Interface mutations in an antibody Fv designed against UPF0250 protein COSY_0496

The site on UPF0250 protein COSY_0496, from Vesicomyosocius okutanii subsp. Calyptogena okutanii, posed a problem of mixed chemistry. Its strands carried aromatic and aliphatic side chains among lysines and serines, beside a polar helix and loop, so a binder had to cover greasy surface without leaving buried polar groups unpaired.

Target sequence: MITVNSTSETLFNFPCDYSIKIFGKNCEKFQNTICTIVERHTHKLNPNKITKKHSSKGNYVSFSIRIIANSRIQLDSINQDLKNCNLVSYVL

Starting Fv: VH: QVQLVQSGAEVKKPGASVKVSCKASGYTLEDYIMHWVRQAPGQGLEWMGYIFQFINAIKYNEKFRGKATMTSDTSASTAYMELSSLRSDDTAVYYCARASFTHILSTYWGQGTTVTVSS VL: DIVMTQSPSTLSASVGDRVTITCKASQDINQFLAWYQQKPGKAPKLLISDATTLQSGVPSRFSGSGSGTEFTLTISSLQPDDFATYFCQQAYSSLATFGQGTKLEIK

Here is the predicted structure of the unmutated complex.
């Protein structure tokens, strides 16, 4: 059973600690591709700030990438580039 | 073919609780976002929240925090939304809606479940 | 919360008319705006995603435009099947709020 973990929209107080959750099909190139996209808009990612989770049947993967976000424009650019990637299903 | 079939209409007294079910077929329930949306009589659509079991993500509209509890049972391919401490203003049609694979928006909808709370 | 405001609340029109429905966001939501159609007693149907992207099976007489804070849904030549209530929804934040709706009625 999933415990309710409520989060509110907090993107308006920059700079802030932000966690980007990216979901897509489980394939070899997925991690490198999404990290390359995110790194276009931020410093090189710290591997300790990246977590990976597989779906119960292994067909899908999610990544949680923590960054320090400096502006709404930065976050919008990351989101837009990730959504344009054909390997990515959702960005949360 | 993706299909969402919701439980039948409920009539409840104030103070009771109700648990609406949404049985999914044609896909793996946990792999897609499931939204819950309500529509009070003669009113617009109100987003209540989503559950995304794959990443253990549950997000509630703040208005419904503490009122609504969303869960899912992957073995039964069924999502649930429970409303507690019902009041007359909880009278509404409640929809489940699944996101598509390519975007977060509500692409597939259940037929709706009418919950009537009468004093 | 991002408030979505639709106008008009009710629109009366005839078959063949060109109609336009407007949705304003309380803050810049980029292009992350969807349009839904709902007929009485039925669940909503997604028409347009990302402000302009027409969903599969939706007639080409429907189109969307706008970005930032102001968006429009246009029906170029109204058909009898188009009399319904239309909702916008922002998908910029995870709190996916809807506009209050626009009822399109036969004149």
């Amino acid at each position: 059973m999933i415990t309710v973990n409520s989060t509110s929209e907090t993107l308006f107080n920059f700079p802030c600690d932000y966690s980007i959750k990216i979901f897509g099909k489980n394939c070899e190139k997925f991690q490198n591709t999404i990290c390359t996209i995110v790194e276009r808009h931020t410093h090189k990612l710290n591997p300790n700030k990246i977590t990976k989770k597989h779906s119960s049947k292994g067909n899908y993967v999610s990544f949680s990438i923590r960054i320090i976000a400096n502006s709404r424009i930065q976050l919008d650019s990351i989101n837009q580039d990730l959504k344009n990637c054909n390997l990515v299903s959702y960005v949360l | 073919q993706v299909q969402l079939v919701q439980s039948g209409a409920e009539v409840k007294k104030p103070g009771a609780s109700v648990k609406v079910s949404c049985k999914a077929s044609g896909y793996t329930l946990e792999d897609y976002i499931m939204h819950w949306v309500r529509q009070a009589p003669g009113q617009g659509l109100e987003w209540m929240g989503y559950i995304f079991q794959f990443i253990n993500a549950i997000k509630y509209n703040e208005k419904f925090r503490g009122k609504a509890t969303m869960t899912s049972d992957t073995s039964a391919s069924t999502a649930y939304m429970e409303l507690s401490s019902l009041r007359s203003d909880d009278t509404a049609v409640y929809y489940c809606a699944r996101a598509s694979f390519t975007h977060i928006l509500s692409t597939y909808w259940g037929q709706g479940t009418t919950v009537t709370v009468s004093s | 919360d991002i408030v979505m405001t639709q106008s008009p609340s009710t629109l009366s029109a005839s078959v063949g008319d060109r109609v336009t429905i407007t949705c304003k966001a309380s803050q810049d939501i980029n292009q992350f705006l969807a349009w839904y159609q709902q007929k009485p007693g039925k669940a909503p149907k997604l028409l347009i995603s990302d402000a302009t992207t027409l969903q599969s099976g939706v007639p080409s007489r429907f189109s969307g435009s706008g970005s930032g804070t102001e968006f429009t849904l246009t029906i170029s030549s109204l058909q009898p099947d188009d009399f319904a209530t239309y909702f916008c929804q922002q998908a910029y934040s995870s709190l996916a709020t809807f506009g209050q709706g626009t009822k399109l009625e036969i004149k």

All structures and binding outcomes described here were computed, not measured. Numbering is sequential along each chain. HC and LC mark the antibody's heavy and light chains, and unprefixed residues belong to the target.

The first mutant, HC T28D + HC F101H, altered CDR-H1 and CDR-H3 of a starting design that could not be placed reliably on the target. Its predicted affinity rose above that of the start, making it the current lead. HC D28 formed a salt bridge with loop residue K57, and HC H101 made a backbone hydrogen bond to S89. Either interaction could have helped settle the complex.

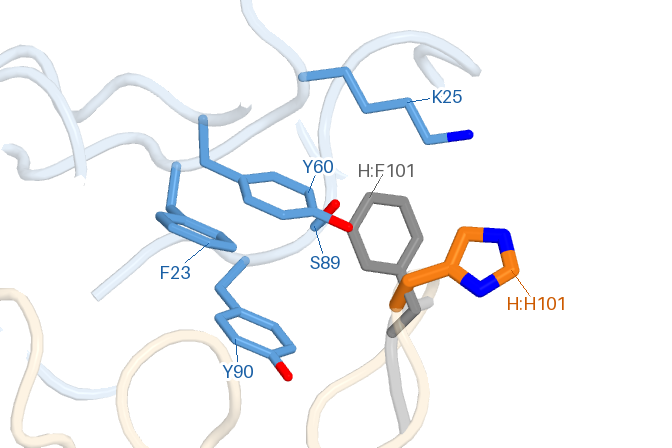
HC F101H near F23, Y60, S89 and Y90, with the old side chain gray, the new one orange and target residues blue. Throughout, dashed lines are the polar contacts of just the one model drawn; a bond that most other predictions lack is treated as absent in the text.

HC N56D + HC S100N + HC H101F + LC A96S changed residues that, respectively, grazed K53, made backbone hydrogen bonds to Y90 and to S89, and had no lasting contact. The mutant was predicted to be indistinguishable from the current lead and was set aside. HC F101 traded the hydrogen bond for packing against Y60 and S89, perhaps an even exchange, while the other mutated positions behaved as before.

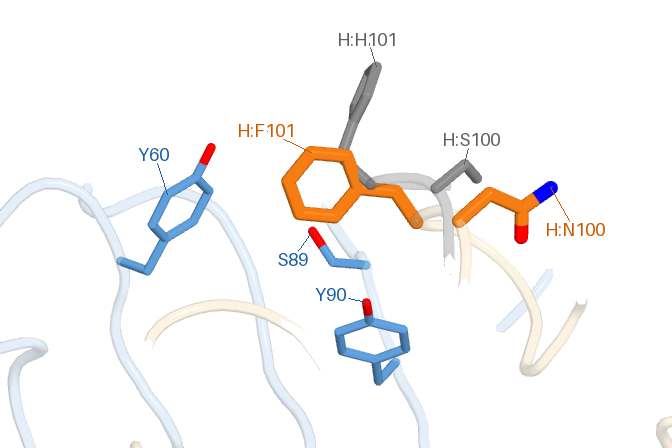
HC H101F + HC S100N with Y60, S89 and Y90.

LC F32W + LC S94N replaced a phenylalanine resting on K83 and a serine brushing V4 and S6. The current lead was predicted to be far outperformed, and this mutant succeeded it. LC W32 reached both K83 and N84, LC N94 skimmed M1, V91 and L92, and HC H101 gained packing against S89 and Y90. The larger indole plausibly covered the helix better, although neither mutation was tested alone.

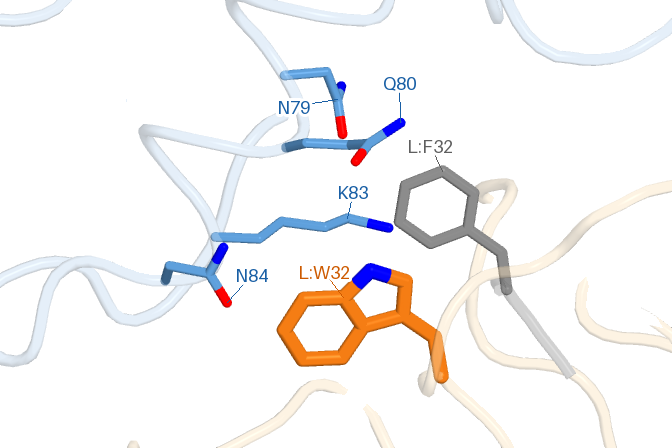
LC F32W with N79, Q80, K83 and N84.

HC I33W + HC S100V + HC H101N + LC W32H involved the isoleucine lying against Y90 and L92, the serine backbone-bonded to Y90, the histidine among F23, Y60, S89 and Y90, and the tryptophan on the helix. Engagement was expected to be severely impaired. No reliable complex emerged, so contacts could not identify the cause.

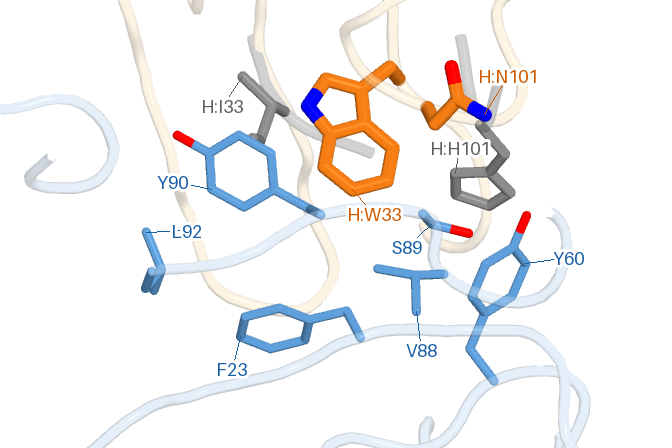
HC H101N + HC I33W with F23, Y60, Y90 and L92.

HC I33E + HC H101S changed two of the same residues, both neighbors of Y90. It was computed to be strongly affinity-lowering, again without a dependable binding geometry. A carboxylate would plausibly be costly to bury beside Y90 and L92, and serine could not fill the space of a ring.

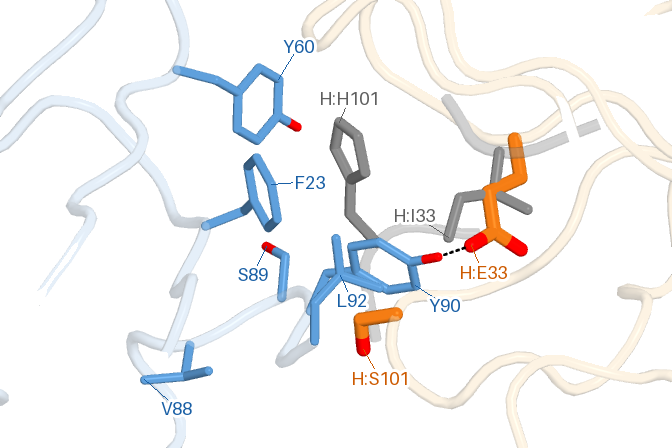
HC H101S + HC I33E with F23, Y60, Y90 and L92.

HC H101F + LC N30S replaced that histidine and an asparagine hydrogen-bonded to Q80. Predicted affinity probably sank below the current lead's, though this was uncertain. HC F101 lay against Y60 and S89 but lacked the histidine's backbone bond and its contacts with F23 and Y90, while LC S30 scarcely reached Q80. Losses on either chain could have contributed.

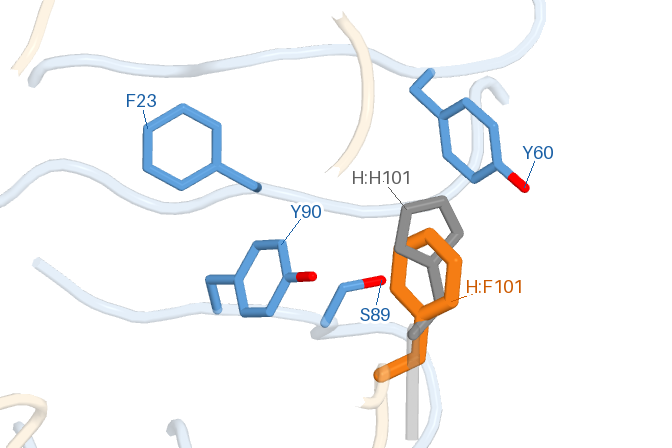
HC H101F with F23, Y60, S89 and Y90.

HC D28E + LC W32H lengthened the acid paired with K57 and shrank the ring lying on K83 and N84. Binding was predicted to be looser than the current lead's. The salt bridge survived, and LC H32 kept K83 and hydrogen-bonded to Q80, but the N84 contact and the backbone bond from LC A91 to K83 disappeared. This suggested the helix as the source of the loss.

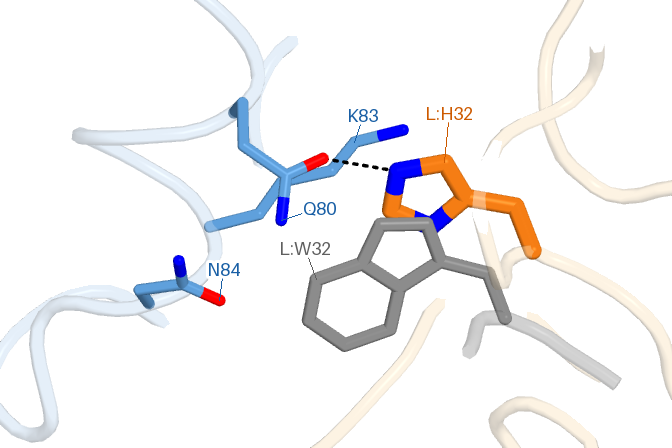
LC W32H with Q80, K83 and N84.

HC F54Y + HC H101S changed the histidine beside Y90 and a CDR-H2 phenylalanine surrounded by F23, K53, H54, S55, V61 and S62. The current lead remained by far the better predicted binder. The mutant could not be positioned with confidence, leaving it unclear whether the added hydroxyl or the lost imidazole mattered more.

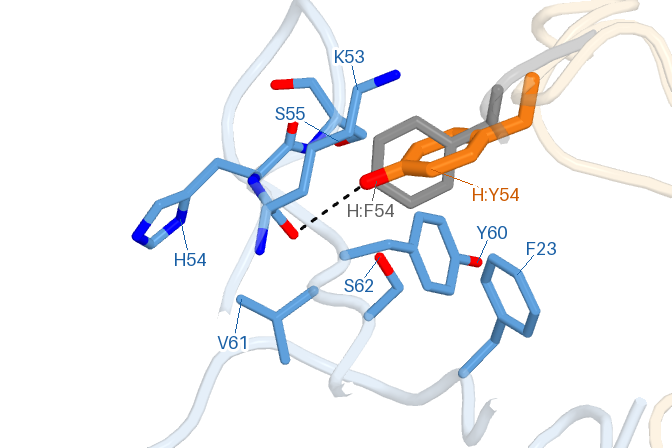
HC F54Y with F23, K53, H54, S55 and S62.

HC D28S + LC W32F removed the charge facing K57 and the indole on K83 and N84. Modelled engagement was greatly impaired. The antibody shifted, HC S28 only brushed K57, LC F32 moved to M1, and HC H101 lost F23, Y60 and its bond to S89. Weakening the loop and helix contacts together may have let the binder slide.

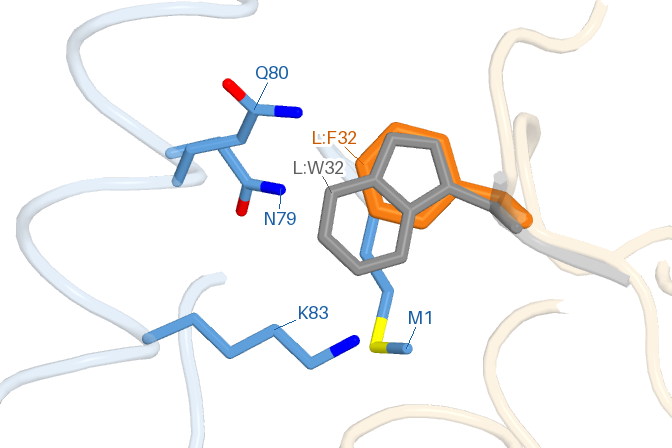
LC W32F with M1, N79, Q80 and K83, the old binder superposed on the new pose.

HC F54D + HC K59S + LC N30Q + LC N94V altered the ring between F23 and S62, a lysine grazing M1, the partner of Q80 and an asparagine skimming L92. It was predicted to lower affinity sharply. In a shifted complex, HC D54 met only S55 and S56, and HC I33 lost its backbone bond to Y90. LC Q30 still bonded to Q80 and LC V94 lay against T7 and L92, so the missing aromatic ring was a plausible cause.

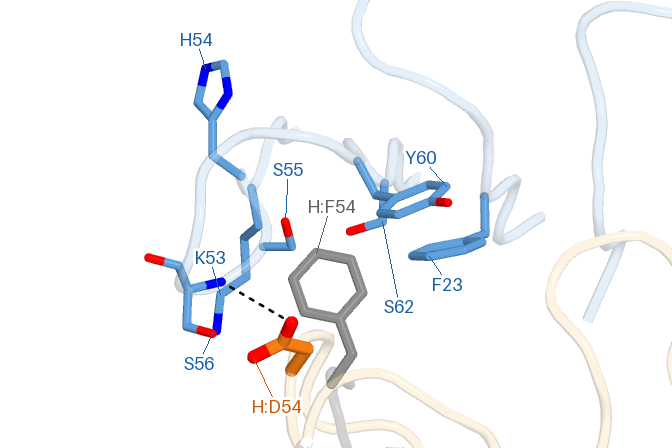
HC F54D with F23, K53, S55, S56 and S62.

HC F52I + LC Y92V put branched aliphatic residues in place of a ring touching F23, Y90 and L92 and a tyrosine backbone-bonded to K83. Predicted affinity fell far below the current lead's. HC I52 hardly reached those partners, LC V92 left K83 for V4, and the bond between HC I33 and Y90 was lost. The smaller side chains apparently failed to preserve the fit.

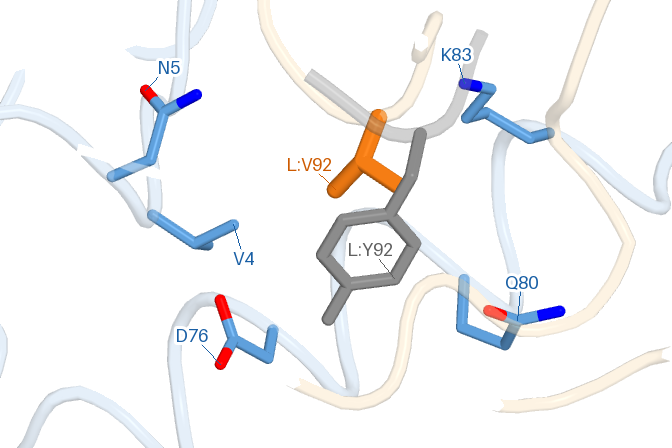
LC Y92V with V4, D76, Q80 and K83.

HC I55F + LC W32F + LC Y92F + LC N94R changed an isoleucine loosely touching K21, K53, S62 and L92, two aromatic partners of K83, and the asparagine near L92. Computed binding was about level with the current lead, which was retained. HC F55 settled against K21, S62 and L92, LC F32 against Q80 and K83, and LC R94 against L92. LC F92 met D76 and Q80 and made a backbone bond to N79. Gains may have offset losses.

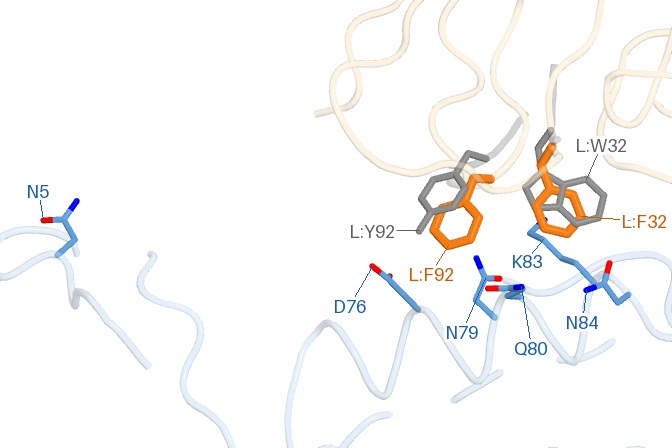
LC Y92F + LC W32F with D76, N79, Q80, K83 and N84.

HC I33E + HC F52L replaced two residues that shared the surface of Y90 and L92. The current lead was predicted to be much the better binder. No trustworthy complex was obtained, as with the earlier HC E33 mutant, consistent with this patch preferring nonpolar cover.

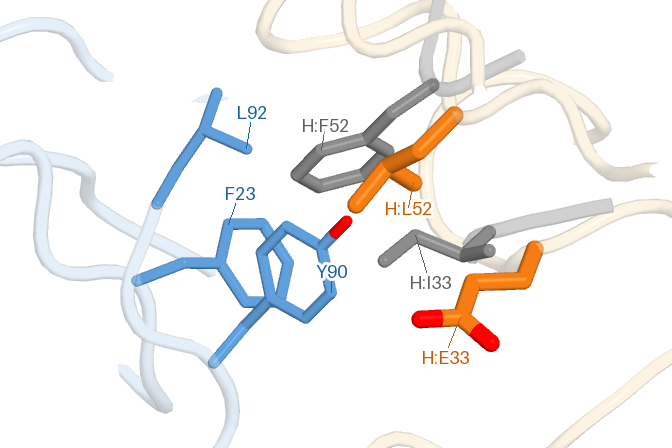
HC F52L + HC I33E with F23, Y90 and L92.

HC I55F + HC H103Q + HC I104G + HC T107A changed the isoleucine near K21 and three CDR-H3 residues, of which the first grazed Y90, the second grazed Y90 and L92, and the third had no stable contact. Engagement was predicted to be enhanced, and the mutant became the current lead. HC F55 again fitted against K21, S62 and L92, while the new CDR-H3 residues made no persistent contact. HC A99 gained a backbone bond to Y90 as HC H101 lost its bond to S89. Fuller packing by the phenyl ring likely helped, but an adjustment of CDR-H3 could also have contributed.

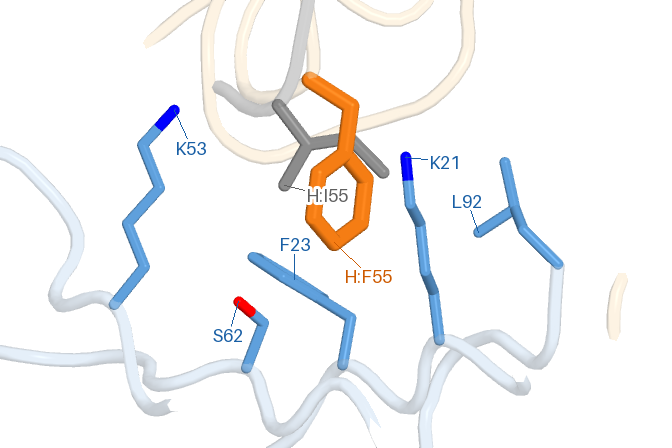
HC I55F with K21, F23, K53, S62 and L92.

HC F54Y + HC H101P altered the ring among F23, K53, H54, S55 and S62 and the histidine against F23, Y60, S89 and Y90. It was computed to be strongly affinity-lowering. HC Y54 kept most of its neighbors and hydrogen-bonded to S62 and the K53 backbone, whereas HC P101 made only a backbone bond to S89, and HC A99 lost its bond to Y90. Proline seemed the likelier cause, although tyrosine was never tested separately.

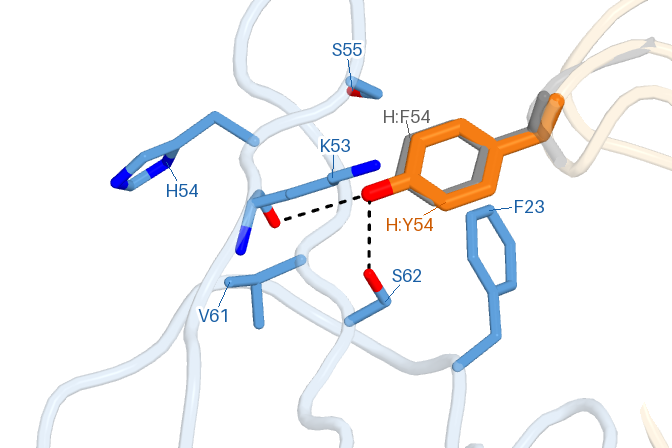
HC F54Y with F23, K53, H54, S55 and S62.

HC F54T + HC H101Q replaced the same two rings, both in contact with F23. Predicted affinity dropped below the current lead's. HC Q101 lay against Y60, S89 and Y90 and hydrogen-bonded to Y60 and S89, but HC T54 retained only F23. The new polar bonds apparently did not repay the lost aromatic packing.

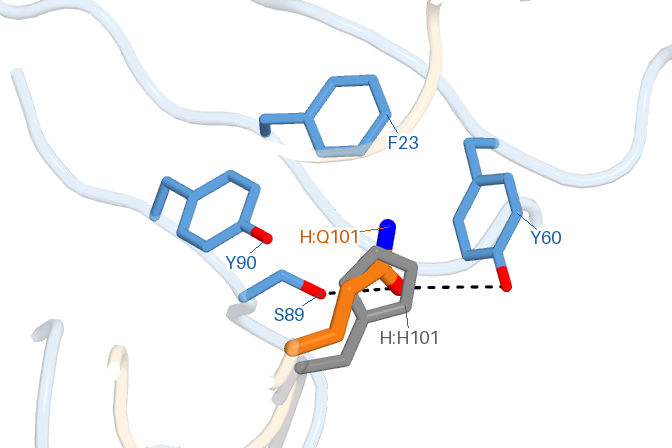
HC H101Q with F23, Y60, S89 and Y90.

The best design overall carried HC T28D + HC I55F + HC F101H + HC H103Q + HC I104G + HC T107A + LC F32W + LC S94N. It had a confidently modelled interface and was predicted to bind far better than the start.

Final Fv: VH: QVQLVQSGAEVKKPGASVKVSCKASGYDLEDYIMHWVRQAPGQGLEWMGYIFQFFNAIKYNEKFRGKATMTSDTSASTAYMELSSLRSDDTAVYYCARASHTQGLSAYWGQGTTVTVSS VL: DIVMTQSPSTLSASVGDRVTITCKASQDINQWLAWYQQKPGKAPKLLISDATTLQSGVPSRFSGSGSGTEFTLTISSLQPDDFATYFCQQAYSNLATFGQGTKLEIK

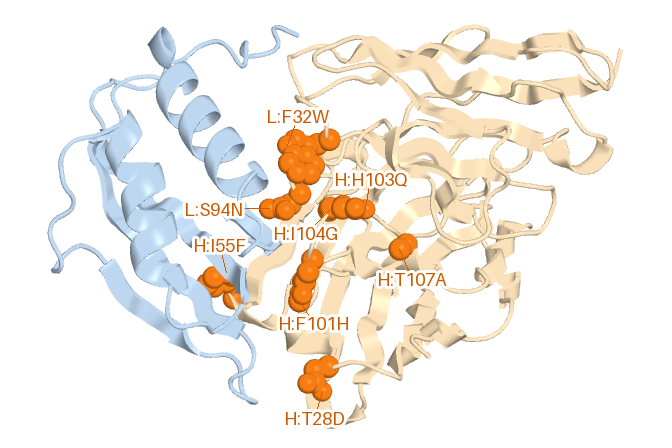
The whole final complex, with the target pale blue, the binder pale orange and side chains that differ from the start as orange spheres.

Because mutations always came in groups, preferences at single positions remained inferences. Over the target's strands, the predictions favored nonpolar cover: HC I33 on Y90, HC F52 across F23, Y90 and L92, HC F54 among F23, K53, H54, S55 and S62, and HC F55 against K21, S62 and L92. Histidine suited HC 101, where it touched F23, Y60, S89 and Y90, although phenylalanine was tolerated in one combination. Backbone hydrogen bonds from HC I33, HC A99 and HC S100 to Y90 accompanied this packing.

Around the strands, the predictions favored an acid at HC 28 facing K57 and an aromatic residue, preferably tryptophan, at LC 32 against K83, with LC A91 and LC Y92 making backbone bonds to the same lysine. They disfavored combinations that put charge at HC 33 or HC 54, removed the ring at HC 52 or HC 54, placed serine or proline at HC 101, or weakened the loop and helix contacts together.